Minibinder variants against a PIN domain-containing protein

The target was a PIN domain-containing protein from Adlercreutzia equolifaciens.

Target sequence: MRVLVDTDVWLDVALGRDGHDASLAALYGCIDDGIVMTAAATTLRDAFTIASAADGCTIAYEMLERLMDLAEILPVDSIVCRSALQLRLSSYGDSIIAACARTESIDLVITRNTEPFLSLGIPASTPDEFIEKLGFTAIELGAL

Starting minibinder sequence: MSRRERRRERRAERLRKLERFLPLAQLYRAAARRDPDRARAWARALRRAMRNAPPEVREAVERIVREIEREAR

Modelled complex:
Amino acid sequence: MRVLVDTDVWLDVALGRDGHDASLAALYGCIDDGIVMTAAATTLRDAFTIASAADGCTIAYEMLERLMDLAEILPVDSIVCRSALQLRLSSYGDSIIAACARTESIDLVITRNTEPFLSLGIPASTPDEFIEKLGFTAIELGAL
Amino acid sequence: MSRRERRRERRAERLRKLERFLPLAQLYRAAARRDPDRARAWARALRRAMRNAPPEVREAVERIVREIEREAR
């Protein structure tokens, strides 16, 4: 199983944002169940921008190193960009993630905002919904 | 597959999980420096999550948790 983890989920954990408990449990569940985590290449830039503003560039680069240790980075090339352009979601960033999900055989997008992806017929779950899908055994062992 | 081979395979799998859990703990470490209460809450959650993990994994996680708690002071 291959999941695409959206930028917000990574940042919940890296920055300790509200809701990080569910995001942390989701990432833990992926590791424990051998689920392949992926991230769009644009997530790296967006996450760096936010983390650098919060904690400075040295910390932001350390965060990217850990993110890349955890996830396969999906390319955002001209094919992905053209596909995203045609999807016309209200955020081009979401359109890029949706295009990546289709191009790279992603089984599920893990995101705090599922509606854009579901509207395109792309399977998507919040961290909380994903933990429930893994079953209560994985949740009991990996959740708060 | 022999019993000895199965034991080696299980040990190898536990070590691969350890390699992946350490980056996850390190990912959260940056946030710990900003909020000591969050750092302590995360440390407790991580210990709880790993309570049934293999001894090697629990020991490595415990080292990371102690670093987080020390940095939170």

All structures and binding outcomes here were predicted by computation, and none was measured.

The first variant changed binder Asn52, a loop residue with no steady target contact, to Phe. With this substitution, predicted binding roughly matched that of the starting design, which remained the current lead. The variant could not be placed on the target with confidence, so there was no evidence that the ring found a partner.

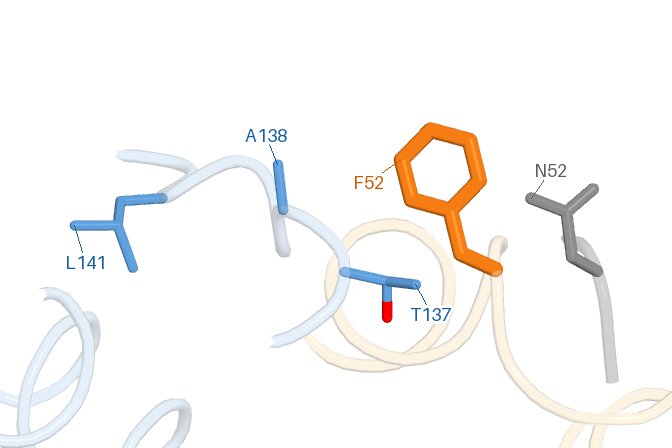
Asn52 to Phe near target Thr137, Ala138 and Leu141, with the old side chain gray, the new one orange and target residues blue. In every panel, a dashed line is a polar contact in that particular model; the text goes by what most predictions agree on, which may be fewer bonds.

Arg20 to Tyr and Ala31 to Phe came together in the binder's first helix. Arg20 had rested against target Ile31 and hydrogen bonded to the Leu70 backbone, while Ala31 had touched target Leu15 and made a backbone hydrogen bond with Ala14. Predicted affinity fell relative to the current lead. No reliable pose emerged. A ring may have been too bulky where backbones met so closely, but the substitutions were not tested apart.

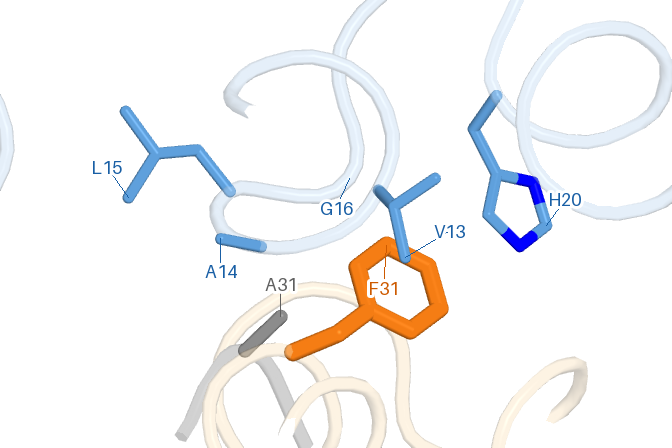
Ala31 to Phe beside target Ala14, Leu15 and Gly16.

The next variant combined Pro23 to Ala, Arg34 to Leu, Arg38 to Tyr and Ala49 to Val. On the target, Pro23 had touched Asp69 and Leu70, and Arg34 had met Leu15 and formed a salt bridge with Asp55. Arg38, in the binder's loop, had made polar contacts with target Gly16, Asp18 and His20, and Ala49, in its second helix, had grazed target Tyr28 and Leu141. The result was a tighter predicted binder and became the current lead.

Ala23 retained target Leu70, Leu34 only brushed Leu15 and Asp55, Tyr38 lay against His20 and Asp21, and Val49 settled onto Tyr28. Binder Lys17 also gained target Ile31. Removing a mid-helix proline and adding nonpolar contact may have outweighed the lost salt bridges, though no substitution could be credited alone.

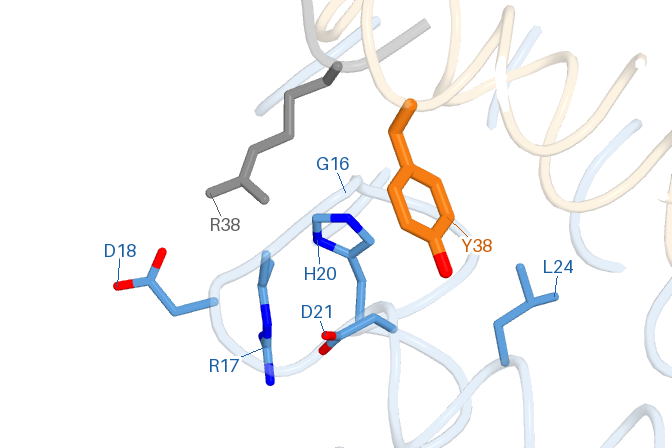
Arg38 to Tyr among target Gly16, Asp18, His20 and Asp21.

Lys17 to Phe, Ala30 to Leu, Ala31 to Glu and Leu34 to Ile all fell in the first helix. Lys17 had touched target Ile31 and held Asp32 through a salt bridge and a hydrogen bond to its backbone. The others had lain near target Ala14, Leu15, Asp55 and Ile59. Predicted binding dropped sharply, and the pose became uncertain. Losing the charge pair and crowding the alanine sites were both plausible causes.

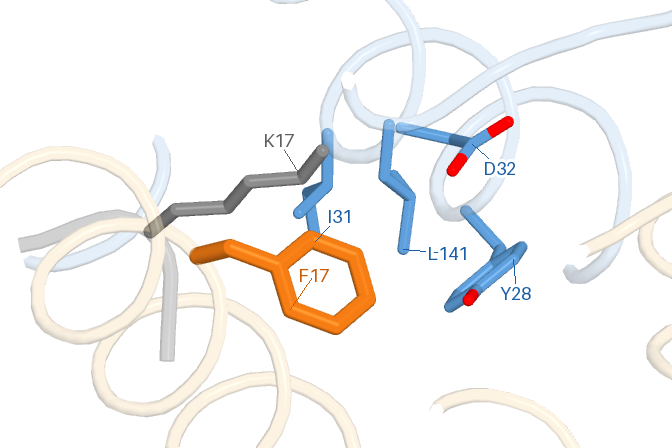
Lys17 to Phe near target Tyr28, Ile31 and Asp32.

Another variant carried Lys17 to Pro, Gln26 to His, Leu34 to Val and Arg48 to Gln. Besides Lys17's hold on target Asp32, this involved Gln26's contact with target Arg66, Leu34's slight ones with Leu15 and Asp55, and Arg48's with Leu144. The set seemed unfavorable to predicted binding. His26 kept target Arg66 and Val34 met Asp55, but Pro17 only skimmed Ile31 and Gln48 had no steady partner. Binder Leu27 also lost target Met63, and Tyr38 lost His20. Proline cannot form a salt bridge and disrupts helices, so it may have contributed.

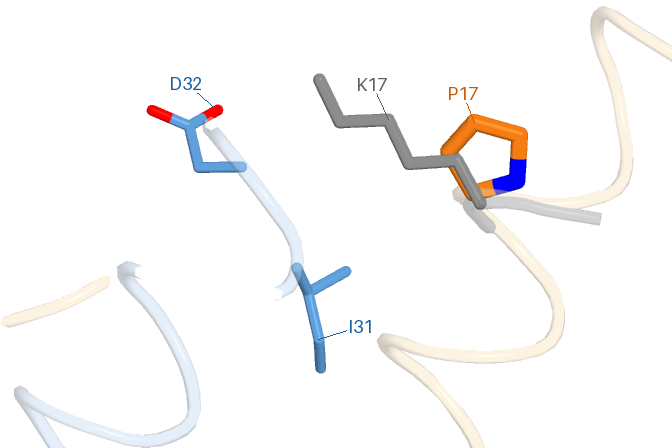
Lys17 to Pro beside target Ile31 and Asp32.

Leu27 to Ser was tested alone. This first-helix leucine had nestled among target Trp10, Val13, Ala14, Met63 and Arg66. With the serine introduced, predicted binding was greatly weakened, and no dependable pose was found. A small polar side chain probably left this largely hydrophobic pocket unfilled.

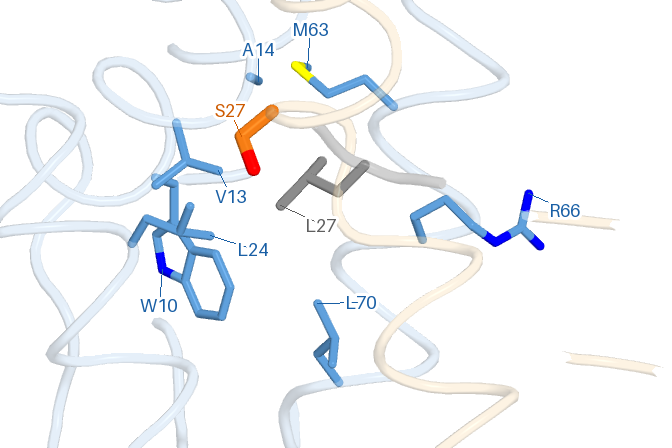
Leu27 to Ser, with the variant laid onto the earlier pose, near target Trp10, Val13, Ala14, Met63 and Arg66.

Arg20 to Leu was paired with Tyr28 to Asp. Binder Arg20 had touched target Ile31 and Leu70, and binder Tyr28 had leaned on target Val13. With both in place, the variant was predicted to fall far short of the current lead. Its placement was unresolved, but exchanging a ring for a short charged group beside a valine could have been costly.

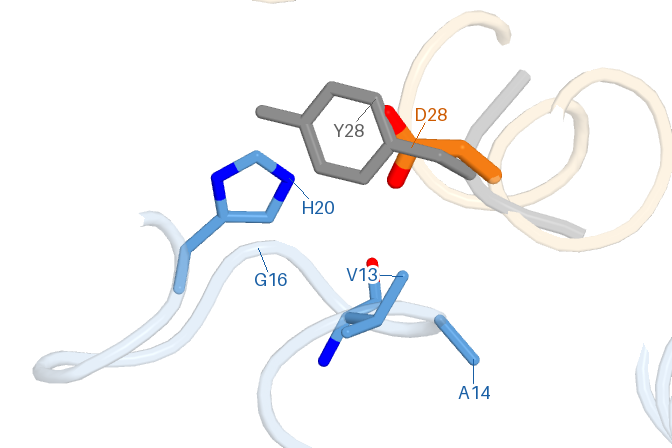
Tyr28 to Asp near target Val13, Ala14 and His20.

Tyr28 to Phe and Val49 to Ser altered the binder's contacts with target Val13 and target Tyr28, respectively. Computed affinity was lowered relative to the current lead. Phe28 scarcely reached Val13, and Ser49 hydrogen bonded to the target's tyrosine. That bond apparently did not make up for losing the valine's packing, the binder tyrosine's hydroxyl, or both.

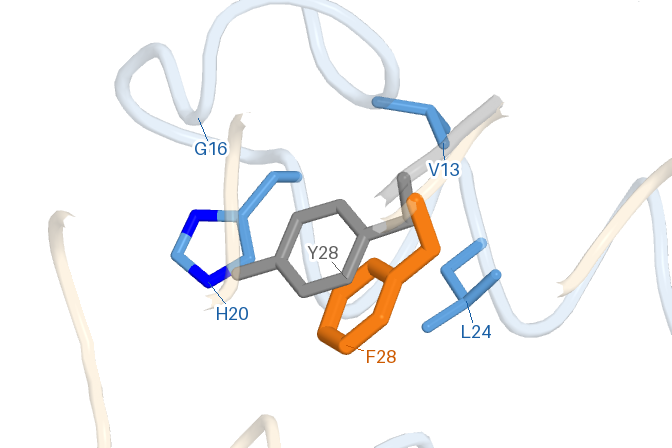
Tyr28 to Phe near target Val13, His20 and Leu24.

Ala23 to Trp replaced a small first-helix residue lying against target Leu70. The result was a far looser predicted binder, with no trustworthy pose. The helix probably ran too close to the target here to fit an indole ring.

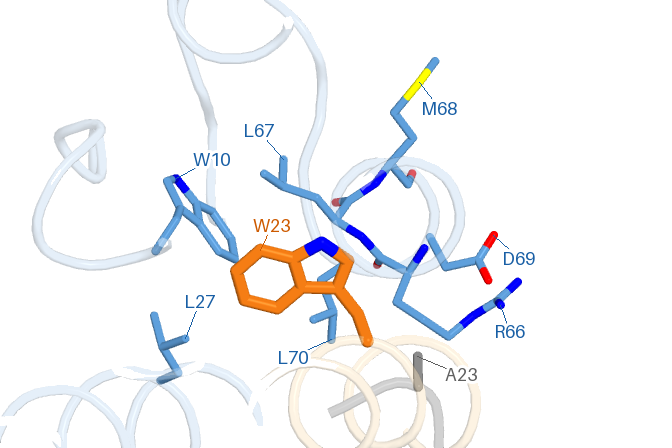
Ala23 to Trp, with the variant laid onto the earlier pose, near target Arg66, Asp69 and Leu70.

Lys17 to Ala, Phe21 to Asn, Ala23 to Trp and Leu24 to Trp were made together. On the target, Lys17 had paired with Asp32, Phe21 had covered Tyr28, Ile31 and Asp32, Ala23 had met Leu70, and Leu24 had sat among Leu24, Leu27, Tyr28, Ile31 and Leu70. Predicted binding dropped steeply, and the complex could not be modelled confidently. Trp23 had been very damaging alone, so little could be learned about the others.

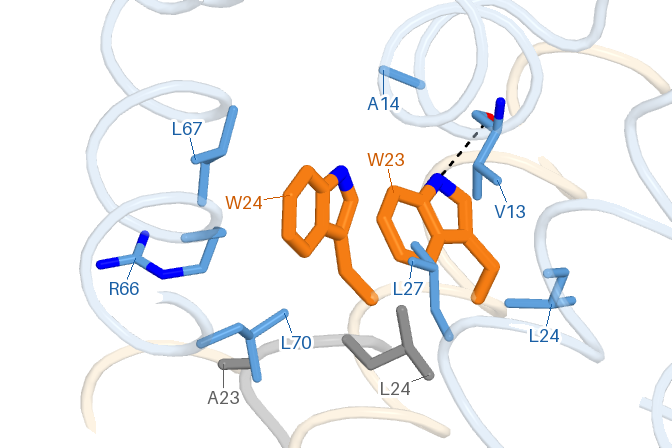
Leu24 to Trp and Ala23 to Trp near target Leu24, Leu27, Arg66 and Leu70.

Lys17 to Arg and Leu27 to Lys changed the binder's partner for target Asp32 and its occupant of the pocket by Trp10 and Met63. The pair seemed strongly unfavorable to predicted binding and gave no credible pose. Arginine preserved the charge at position 17, so the likelier cause was lysine in a hydrophobic pocket bordered by the target's positive Arg66.

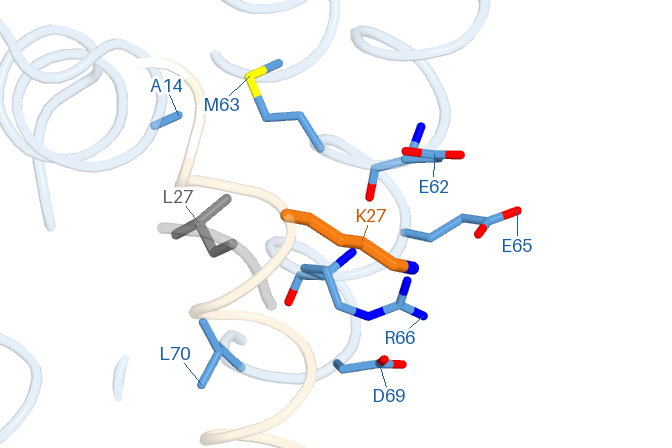
Leu27 to Lys, with the variant laid onto the earlier pose, near target Ala14, Met63 and Arg66.

Tyr38 to Lys changed the loop residue that had rested on target His20 and Asp21. Predicted binding improved, and this variant became the current lead. Lys38 hydrogen bonded to the target's Gly16 backbone, as the original arginine had, and the pose shifted. Binder Ala30 and Arg33 reached target Glu62, the latter through a salt bridge, and binder Leu34 met Ile59. Meanwhile binder Leu24 lost target Leu27 and Tyr28, and binder Leu27 lost Val13. A flexible hydrogen bond donor may have allowed a better overall fit.

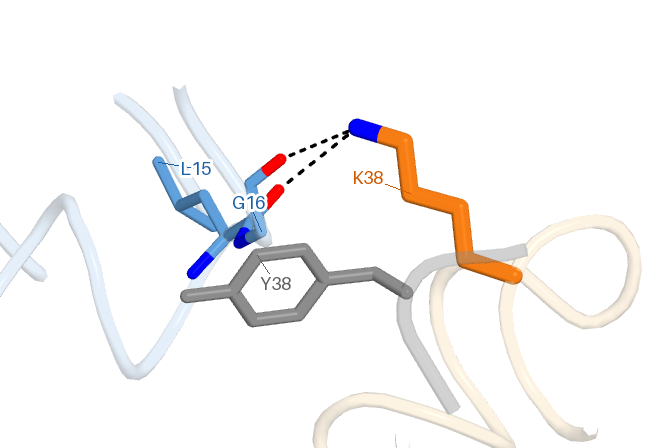
Tyr38 to Lys, with the old binder laid onto the new pose, beside target Leu15 and Gly16.

Ala12 to Arg came with Arg48 to Leu. Ala12, in the first helix, had no steady target contact, while Arg48, in the second, had formed a salt bridge with target Asp21. With both in place, the variant was predicted to outbind the current lead by a wide margin and replaced it.

Arg12 also lacked a partner, but Leu48 lay against target Leu141. Binder Lys38 now hydrogen bonded to the target's Leu144 backbone, and binder Leu27 gained Ala14, while binder Tyr28 lost packing against Val13 and His20, and Ala30 lost Glu62. Hydrophobic contact with the target's C-terminal tail was a plausible explanation, although Leu48 was not isolated.

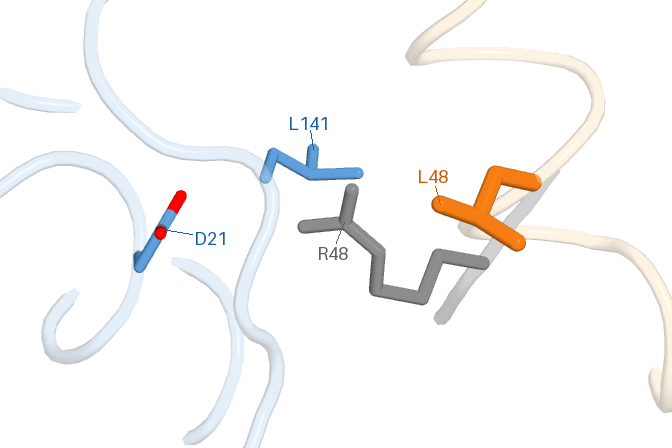
Arg48 to Leu with target Asp21 and Leu141.

Ala31 to Arg enlarged a binder residue that by then only grazed target Ala14. Predicted affinity was greatly lowered. Arg31 touched target Ala14 and Leu15 and formed a salt bridge with Asp55, yet binder Leu27 lost Leu67, Arg33 lost Ile59, and Lys38 lost its bond to Leu144. The long side chain probably disturbed the fit, consistent with the earlier Phe31 and Glu31 variants.

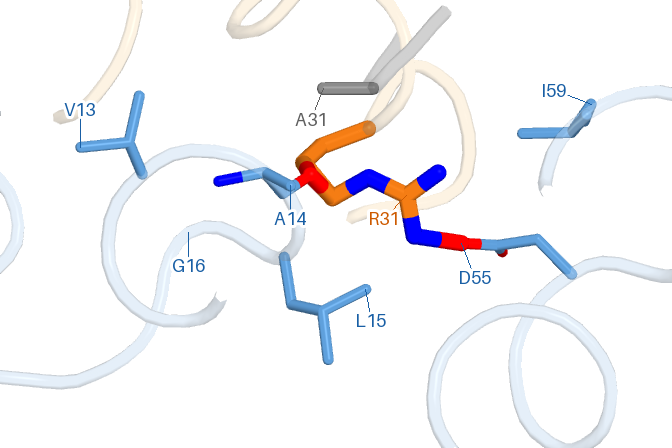
Ala31 to Arg beside target Ala14, Leu15 and Asp55.

Phe21 to Leu, Leu27 to Ala, Ala41 to Pro and Met50 to Val spanned both helices. Phe21 had covered target Tyr28, Ile31 and Asp32, and Leu27 had met target Ala14, Arg66 and Leu67. Ala41 and Met50 had brushed target Leu144 and Tyr28, respectively. This was a much looser predicted binder, without a well-defined pose. Shrinking Leu27 was one likely cause, given the serine result, though a smaller residue at 21 or proline in the second helix could also have mattered.

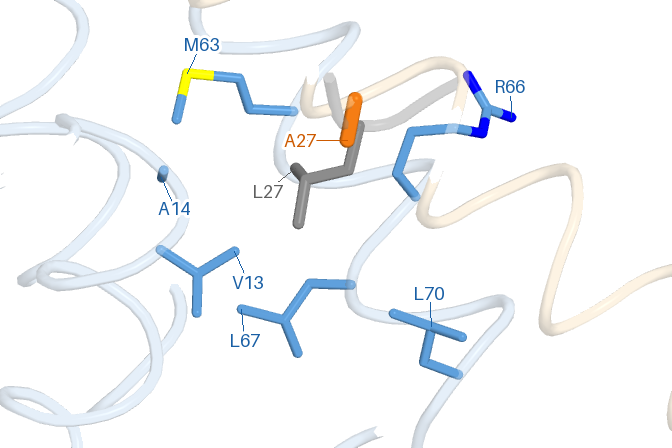
Leu27 to Ala near target Ala14, Arg66 and Leu67.

Leu34 to Phe changed a first-helix residue seated against target Ile59 and Met63. Predicted binding dropped markedly. The ring lay against target Leu15 instead, while binder Leu27 lost Leu67 and Lys38 lost Leu144. Since both side chains are hydrophobic, shape was probably the difficulty.

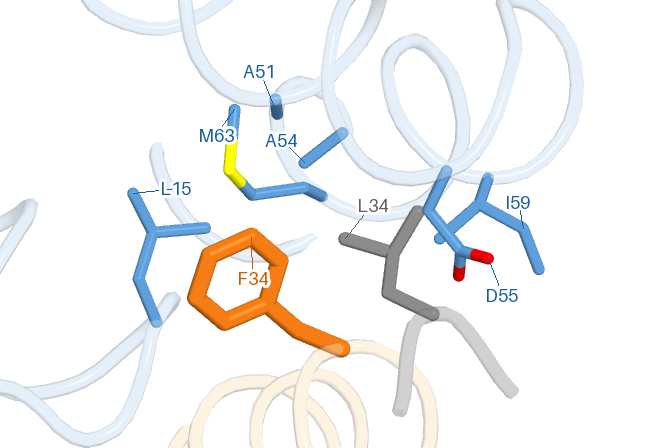
Leu34 to Phe among target Leu15, Ile59 and Met63.

Tyr28 to Met, Trp42 to Phe, Val49 to Ser and Ala53 to Ser were combined. Binder Tyr28 had hydrogen bonded to target His20 and touched Leu24, and Trp42, in the second helix, had contacted target Leu15, Gly16 and Leu144. Val49 had met target Leu24 and Tyr28, with Ala53 just reaching that tyrosine. The combination seemed unfavorable to predicted binding.

The pose shifted. On the target, Met28 kept only Leu24, Phe42 moved to Tyr28 and Leu141, Ser49 hydrogen bonded to Tyr28 and Asp32, and Ser53 had no steady contact. The first helix lost target Ile59 and Leu67. The new polar bonds apparently did not repay the displaced packing.

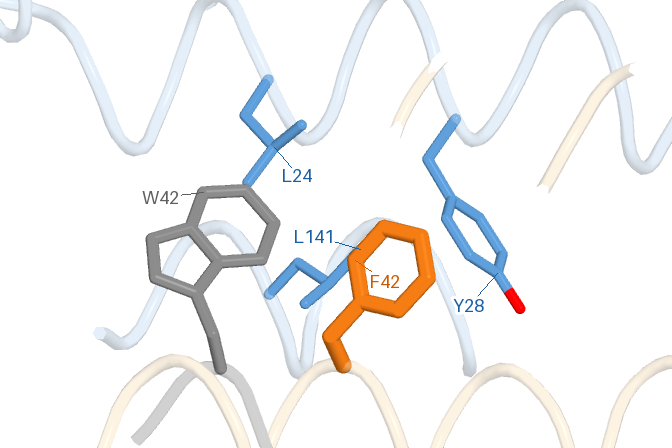
Trp42 to Phe, with the old binder laid onto the new pose, near target Leu24, Tyr28 and Leu141.

Arg20 to Leu and Gln26 to Glu changed residues touching target Ile31 and Arg66, respectively. Predicted binding was essentially unchanged, and the current lead was kept. Leu20 met target Ile31 and Leu70, while Glu26 stayed against Arg66 without a salt bridge. Both sites appeared tolerant, which pointed to Asp28 as the liability in the earlier Leu20 variant.

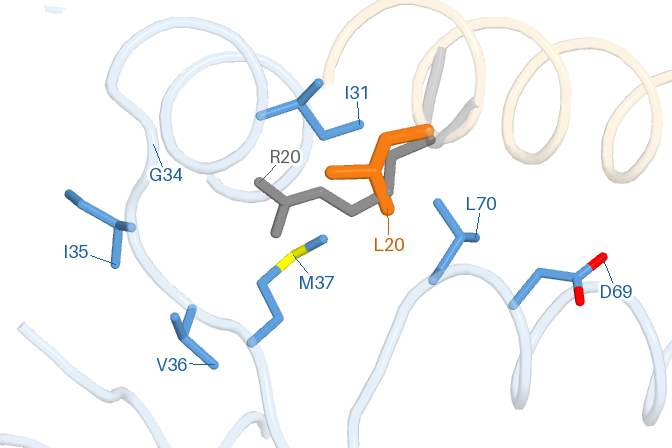
Arg20 to Leu near target Ile31, Ile35 and Leu70.

Gln26 to Glu was also paired with Trp42 to Phe. Gln26 had touched target Arg66, and Trp42 had spanned target Leu15, Gly16 and Leu144. With these in place, the variant was predicted to underperform the current lead badly. Glu26 kept Arg66, but Phe42 met only target Leu24, and the binder lost contacts with Ile59, Leu67 and Leu144. Because Glu26 had been tolerated alongside Leu20, the smaller ring was the likelier cause.

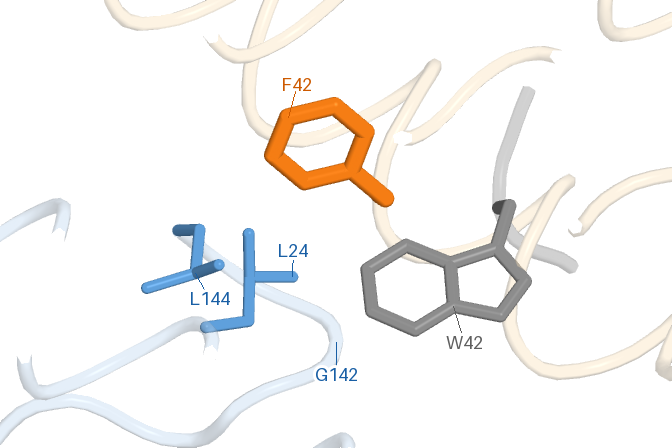
Trp42 to Phe, with the old binder laid onto the new pose, near target Leu24, Gly142 and Leu144.

The best design overall carried Ala12 to Arg, Pro23 to Ala, Arg34 to Leu, Arg38 to Lys, Arg48 to Leu and Ala49 to Val. It was predicted to bind far better than the starting design, with a confidently modelled interface.

Final sequence: MSRRERRRERRRERLRKLERFLALAQLYRAAARLDPDKARAWARALRLVMRNAPPEVREAVERIVREIEREAR

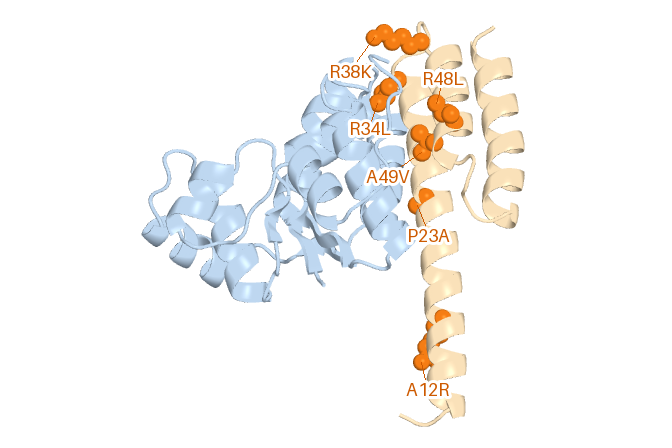
The final complex, with the target pale blue, the binder pale orange and side chains that differ from the start as orange spheres.

The predictions favored well-fitted hydrophobic side chains on the first helix: Leu27 by target Ala14, Arg66 and Leu67, and Leu34 against Ile59 and Met63, with small alanines at 23 and 31. Binder Phe21 and Leu24 covered target Ile31, Lys17 paired with Asp32, and Tyr28 bonded to His20, though none was tested alone. In the loop and second helix, the predictions favored Lys38 and a large Trp42 by target Leu144, nonpolar Leu48 against Leu141, and Val49 against Leu24 and Tyr28. Binder positions 20 and 26 appeared more forgiving. The predictions argued against bulk at 23 or 31, small or charged residues at 27, and phenylalanine at 34 or 42, and against adding a salt bridge or hydrogen bond at the expense of the surrounding fit.